# Nanobody design against a Rop-like protein from Rhizobium

The site on this Rop-like protein from Rhizobium is a helical surface crowded with negative charge. Aspartates and glutamates lie beside aromatic side chains, so a binder faces two kinds of chemistry in a small space: carboxylates that are costly to take out of water without a polar partner, and rings that offer flat surfaces for packing. All structures here are computed, and every gain or loss in binding is likewise an estimate, not a measurement.

Target sequence: MSHLENLKGKRHIFQFYVGKAEVRAAKATEDRDFELADLLGSLSSIIREEIQELNDEIADWEYEEAN

Starting nanobody (VHH) sequence: QVQLQESGGGLVQAGGSLRLSCAASGITSNNYSLAWYRQTPGKQRERIAIIFSNGATLYVDSVKGRFTISRDDAKNTMYLQMNSLIPEDTAVYYCNLRERYSSGSETFWGRGTQVTVSS

Residues are numbered sequentially along each chain, without an antibody numbering scheme. In the starting model, the binder's framework meets the target's Arg48, Glu49, Glu53, Asp56 and Asp60. CDR2 lies against the target's Asp60, Tyr63 and Glu64, while CDR3 reaches His3, Glu57, Asp60, Trp61 and Glu64. Each variant is made from, and compared with, the parent sequence, meaning the best design up to that point. Replacements always refer to the binder.

## Ile50Thr and Arg100Pro

Ile50Thr with Arg100Pro leaves the binder's predicted hold on the target looser than that of the parent sequence. Ile50 in CDR2 only grazes the target's Asp60, whereas Arg100 in CDR3 rests on Trp61 and forms a salt bridge with Glu64. Proline has no charge and restricts the backbone, which may contribute, but the variant has no reliable docked model to check.

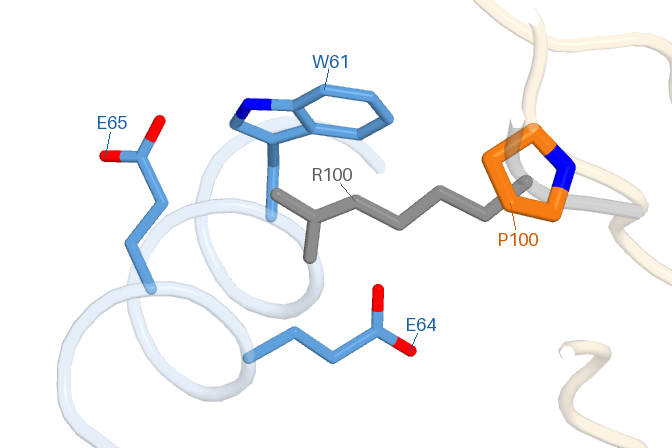
Arg100Pro, overlaid on the parent pose, with the old side chain in gray, the new one in orange and the target's Trp61, Glu64 and Glu65 in blue. Throughout, dashed lines are the polar contacts of just the one model drawn; the discussion ignores those that don't recur across predictions.

## Ile50Leu and Arg100Tyr

Against the parent sequence, Ile50Leu with Arg100Tyr likely loses on predicted binding. Leucine is a mild change beside the target's Asp60, and tyrosine trades the salt bridge to Glu64 for a ring that could in principle pack on Trp61. No convincing arrangement of the complex emerges, and the two effects cannot be separated.

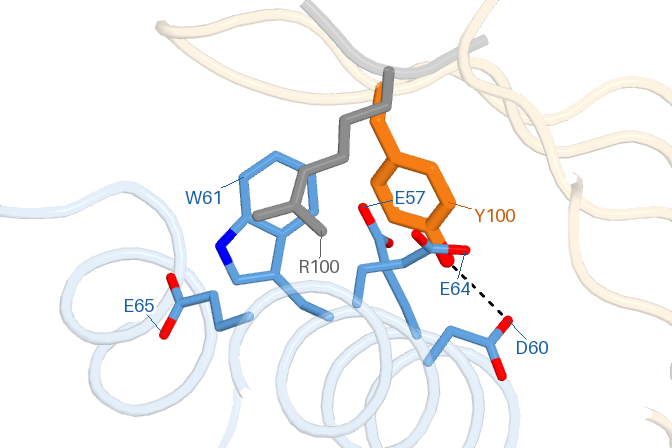
Arg100Tyr near the target's Glu57, Asp60, Trp61, Glu64 and Glu65.

## Phe52Met and Arg100Leu

The Phe52Met and Arg100Leu variant is predicted to show weaker binding than the parent sequence. Phe52 in CDR2 lies against the target's Asp60, Tyr63 and Glu64. The pair removes both that ring and the charge at position 100, disturbing two contacts around Glu64. Where the new aliphatic side chains would sit is uncertain.

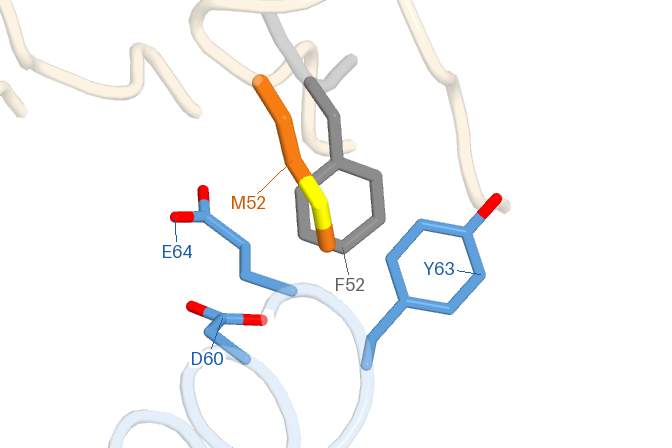
Phe52Met beside the target's Asp60, Tyr63 and Glu64.

## Ile50Tyr and Phe52Val

The predicted effect of Ile50Tyr with Phe52Val on binding is negative. Position 50 gains bulk near the target's Asp60, while position 52 loses the ring that reaches Tyr63. Crowding at one and a gap at the other are both plausible, although the modelled complex is too uncertain to show either.

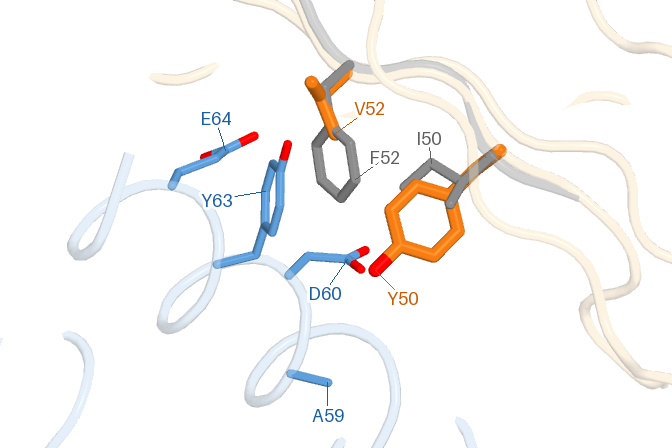
Phe52Val and Ile50Tyr, overlaid on the parent pose, near the target's Ala59, Asp60, Tyr63 and Glu64.

## Arg98Tyr and Arg100Trp

Arg98Tyr with Arg100Trp is predicted to be affinity-reducing. Arg98 in CDR3 lies along the target's Glu57 and pairs with Asp60, while Arg100 pairs with Glu64. Two neutral rings cannot form these salt bridges, which may explain why the binder finds no well-defined position on the acidic surface.

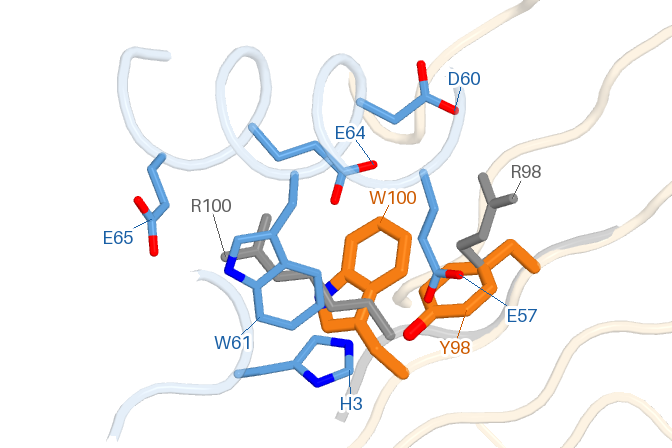
Arg98Tyr and Arg100Trp, overlaid on the parent pose, with the target's His3, Glu57, Asp60, Trp61, Glu64 and Glu65.

## Ile50Val and Arg98Ser

Ile50Val with Arg98Ser loosens the modelled hold on the target. Valine trims a side chain that makes little contact, whereas serine has neither the reach nor the charge that Arg98 brings to the target's Glu57 and Asp60. The arginine seems the likelier cause, but it is not changed alone and the docking is unresolved. The starting design remains the parent sequence.

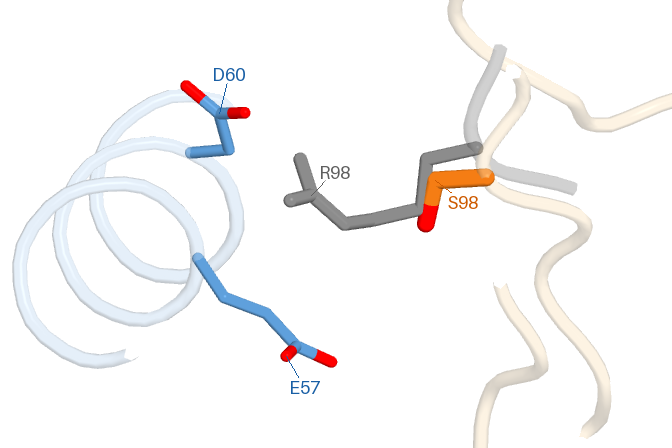
Arg98Ser facing the target's Glu57 and Asp60.

## Arg100Phe and Ser103Asp

Against the parent sequence, Arg100Phe with Ser103Asp likely wins on predicted binding by a wide margin. Phe100 gives up the salt bridge but packs against the target's Asp60, Trp61 and Glu64. Position 103, also in CDR3, stays peripheral: serine skims the target's His3, and aspartate skims His3 and Trp61.

The surrounding loops adjust too. The binder's Asn31 gains a hydrogen bond to Glu64, Asn54 to Tyr63, and the Ser105 backbone to His3, while Phe52 loses its packing on Glu64 and Ala56 on Tyr63. A ring beside Trp61 may seat the loops better, but the credit belongs to the pair, particularly as tyrosine and tryptophan at 100 lost in other combinations. This variant becomes the parent sequence.

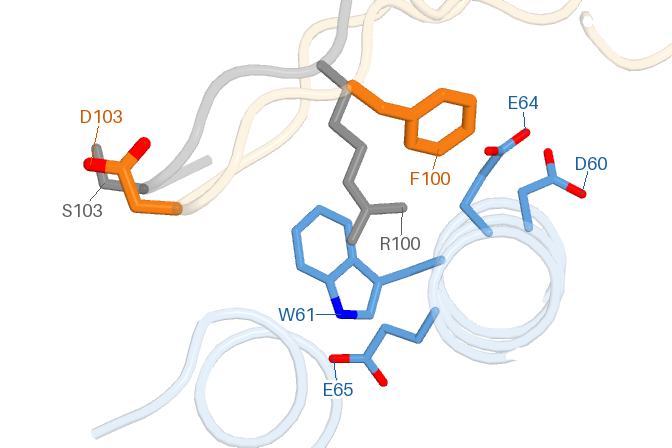
Arg100Phe and Ser103Asp with the target's Asp60, Trp61, Glu64 and Glu65.

## Phe100Val

The Phe100Val variant is expected to bind much more weakly than the parent sequence. Valine is hydrophobic but short and branched, and probably cannot cover the target's Asp60, Trp61 and Glu64 as the ring does. The complex is no longer placed reliably. Because this replacement stands alone, it shows that the predictions depend on more than hydrophobicity at position 100.

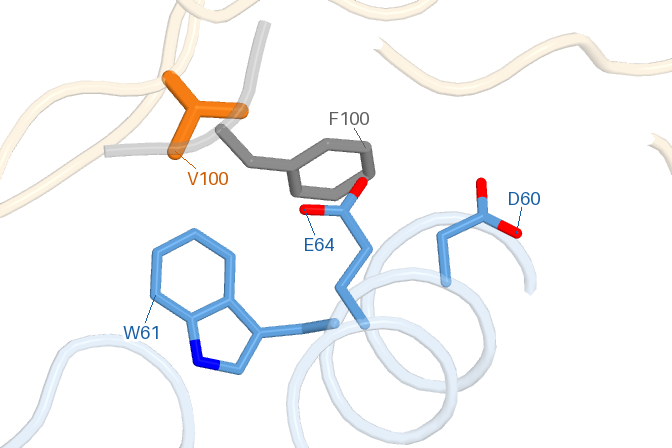
Phe100Val beside the target's Asp60, Trp61 and Glu64.

## Phe52Val and Asn54Thr

The computed effect of Phe52Val with Asn54Thr on binding is strongly negative. Both CDR2 residues engage the target's Tyr63, Phe52 by packing and Asn54 by a hydrogen bond. Their branched substitutes may fail to reach it, though there is no trustworthy structure to confirm this.

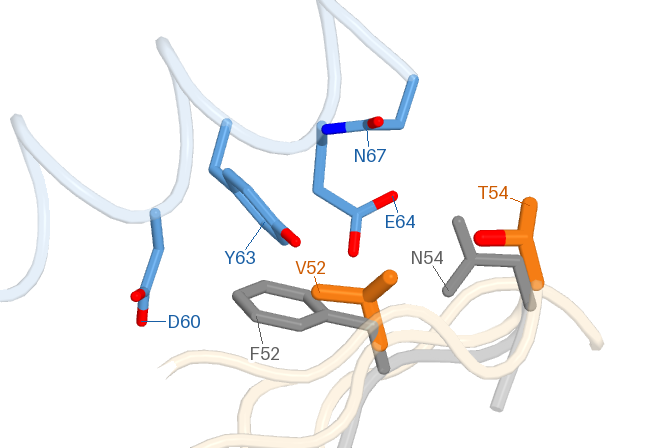
Phe52Val and Asn54Thr near the target's Asp60, Tyr63, Glu64 and Asn67.

## Arg98Pro and Ser102Asp

Arg98Pro with Ser102Asp is predicted to be sharply affinity-reducing. Proline removes the salt bridge to the target's Asp60 and constrains CDR3, while aspartate adds negative charge where Ser102 brushes Trp61. Both make the loop less positive against an acidic face, a possible reason that no clear binding mode appears.

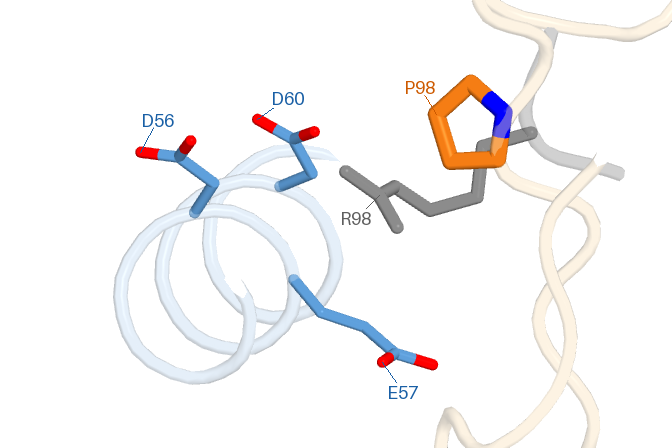
Arg98Pro, overlaid on the parent pose, with the target's Asp56, Glu57 and Asp60.

## Asn31His and Ser105Asn

Asn31His with Ser105Asn leaves the predicted hold far looser than that of the parent sequence. Asn31 in CDR1 hydrogen-bonds to the target's Glu64, and Ser105 in CDR3 bonds to His3 and Glu57 while touching Trp61. Both new side chains can also form hydrogen bonds, yet the docking becomes uncertain. The contacts do not explain this loss.

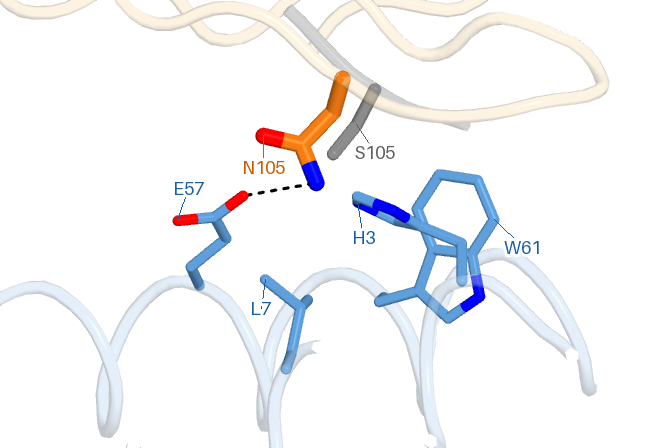
Ser105Asn among the target's His3, Leu7, Glu57 and Trp61.

## Ser105Gly

Against the parent sequence, Ser105Gly likely loses on computed binding. The complex still forms in the model, but glycine makes only glancing contact with the target's His3 and Trp61, and the hydrogen bonds to His3 and Glu57 disappear. The binder's Phe52 regains its packing on Glu64, evidently without compensating. Position 105 appears to need a side chain that engages this patch.

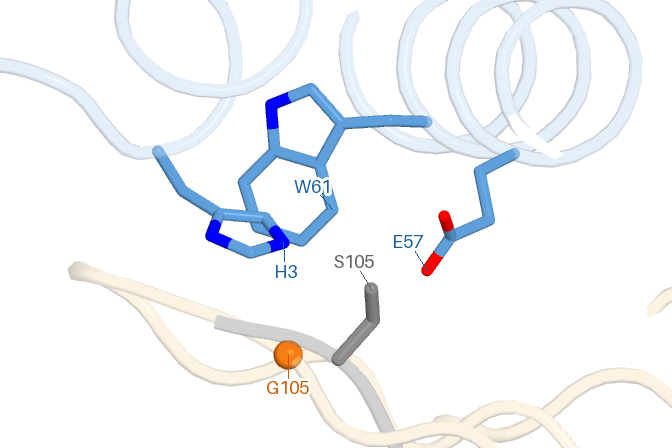
Ser105Gly with the target's His3, Glu57 and Trp61.

## Ser33Tyr

The Ser33Tyr variant is predicted to show far weaker binding than the parent sequence. Ser33 in CDR1 lies just within reach of the target's Asp60, which the binder's Arg47, Arg98 and Phe100 already contact. A large ring may crowd this group, although the variant yields no dependable geometry. A residue with little contact does not necessarily have room to grow.

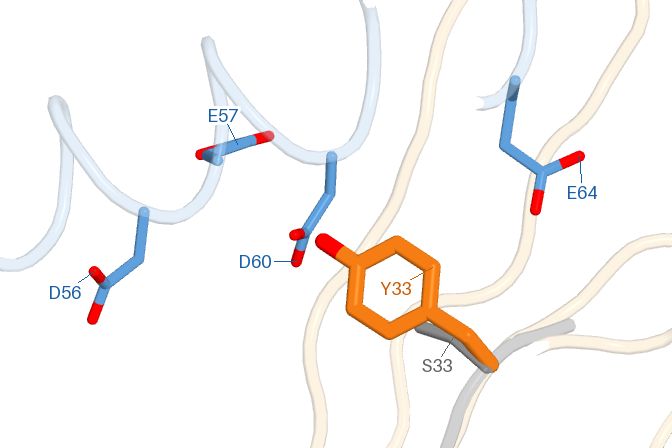
Ser33Tyr, overlaid on the parent pose, near the target's Asp56, Glu57, Asp60 and Glu64.

## Arg98Ser and Ser105Met

The expected effect of Arg98Ser with Ser105Met on binding is strongly negative. The pair removes the salt bridge to the target's Asp60 and the hydroxyl that bonds to His3 and Glu57. This probably deprives neighbouring carboxylates of their partners, and the prediction does not settle on an interface.

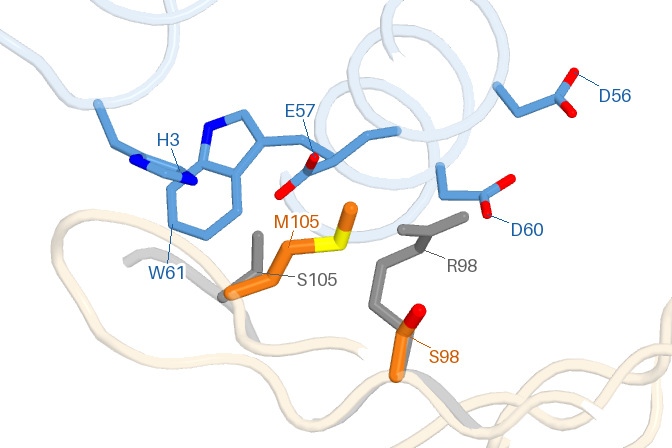
Ser105Met and Arg98Ser, overlaid on the parent pose, with the target's His3, Asp56, Glu57, Asp60 and Trp61.

## Phe52Asn and Phe100Gln

Phe52Asn with Phe100Gln is predicted to be severely affinity-reducing. Amides replace the rings that pack on the target's Tyr63 and Trp61, respectively. They could donate hydrogen bonds to nearby acids but offer less flat surface, which may be why the binder's placement becomes unclear. The parent sequence is still the one carrying Arg100Phe and Ser103Asp.

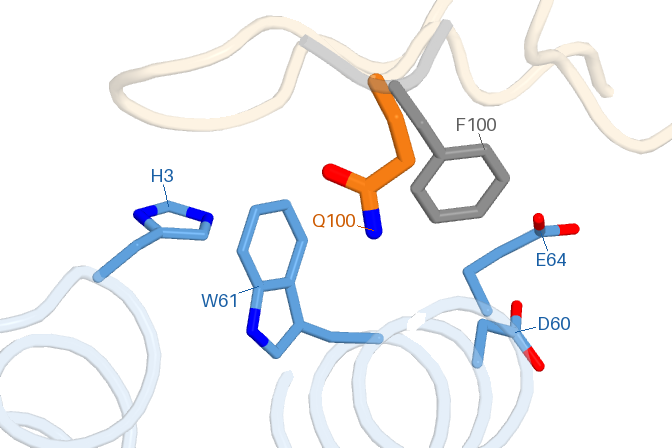
Phe100Gln, overlaid on the parent pose, beside the target's His3, Asp60, Trp61 and Glu64.

## Asn31Arg

Asn31Arg tightens the modelled hold on the target relative to the parent sequence. Asparagine offers a hydrogen bond to the target's Glu64. Arginine packs along that residue, forms a salt bridge with it, and hydrogen-bonds to the backbone of Glu64 and Asn67. Its length and charge seem well suited to this acidic helix end, which has lacked the salt bridge since Arg100 was replaced. The variant becomes the parent sequence.

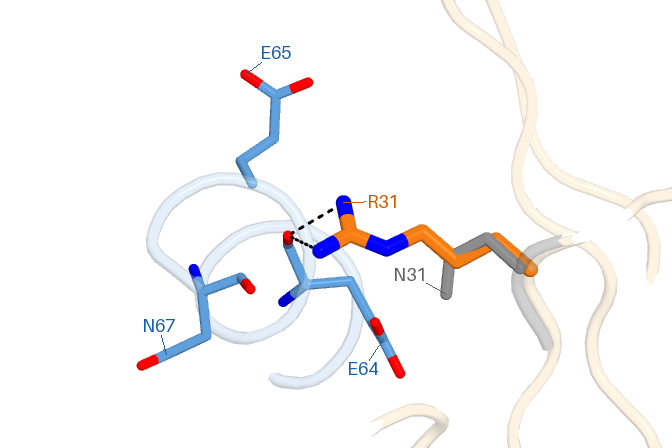
Asn31Arg with the target's Glu64, Glu65 and Asn67.

## Phe52His and Ser105His

Against the parent sequence, Phe52His with Ser105His likely wins on predicted binding. His52 keeps a ring on the target's Tyr63 but gives up the packing on Asp60 and Glu64. His105 retains side-chain hydrogen bonds to His3 and Glu57, loses the backbone bond to His3, and packs on Leu7 and Glu57 as well as Trp61.

Elsewhere, the binder's Arg98 gains a salt bridge to Glu53, while Arg45 loses its bridges to Glu49 and Glu53. Histidine's combination of a flat ring and polar nitrogens may suit this mixed surface, but neither replacement is tested alone. Both are kept.

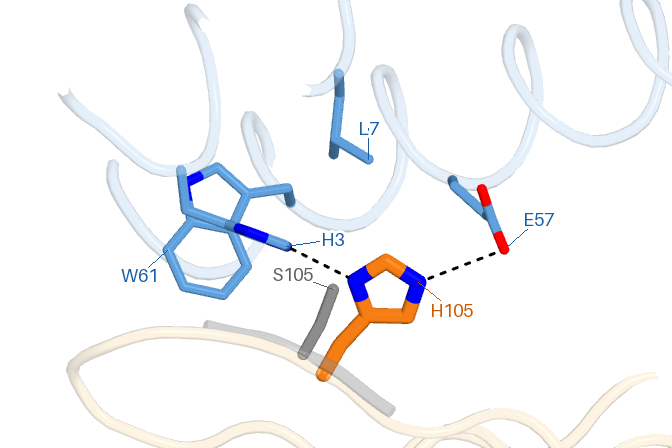
Ser105His among the target's His3, Leu7, Glu57 and Trp61.

## The resulting design

The best design carries Asn31Arg, Phe52His, Arg100Phe, Ser103Asp and Ser105His. It is predicted to bind far better than the starting nanobody, and its interface is modelled with confidence.

Final sequence: QVQLQESGGGLVQAGGSLRLSCAASGITSNRYSLAWYRQTPGKQRERIAIIHSNGATLYVDSVKGRFTISRDDAKNTMYLQMNSLIPEDTAVYYCNLREFYSDGHETFWGRGTQVTVSS

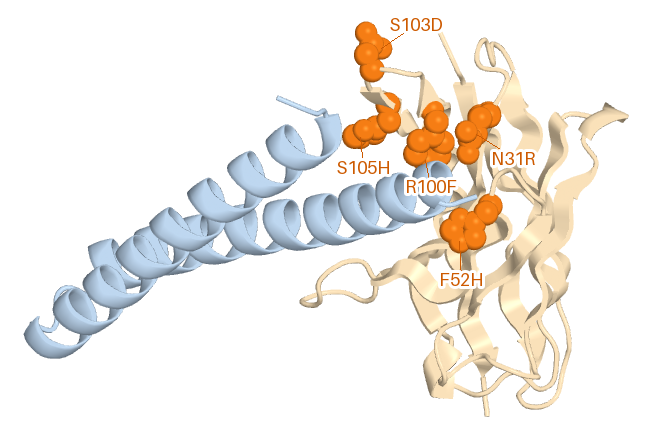
The final complex, with the target in pale blue, the binder in pale orange and the side chains that differ from the start as orange spheres.

## What this target wants from a binder

The predictions favor positive charge opposite the target's acids. The binder's Arg98 bridges Glu53, Glu57 and Asp60, and every variant lacking it loses, though each also has another replacement. Arg31 pairs with Glu64 and improves predicted binding on its own. Unchanged residues add support: Arg47 pairs with Asp60, Tyr37 bonds to Asp56, and Ser53 bonds to Glu64.

Opposite the target's aromatics, the predictions favor particular rings: phenylalanine at binder position 100 against Trp61, and histidine or phenylalanine at 52 against Tyr63, with Asn54 hydrogen-bonding alongside. Position 105 does best with a side chain that bonds to the target's His3 and Glu57, as serine and histidine do, and histidine also reaches Leu7.

The clearest things to avoid are valine at 100, glycine at 105 and tyrosine at 33, each of which lowers predicted binding alone. Paired replacements also argue, less directly, against proline at 98 or 100 and against removing the ring at 52. Position 50 changes only in losing pairs, so the predictions offer no reason to move away from isoleucine.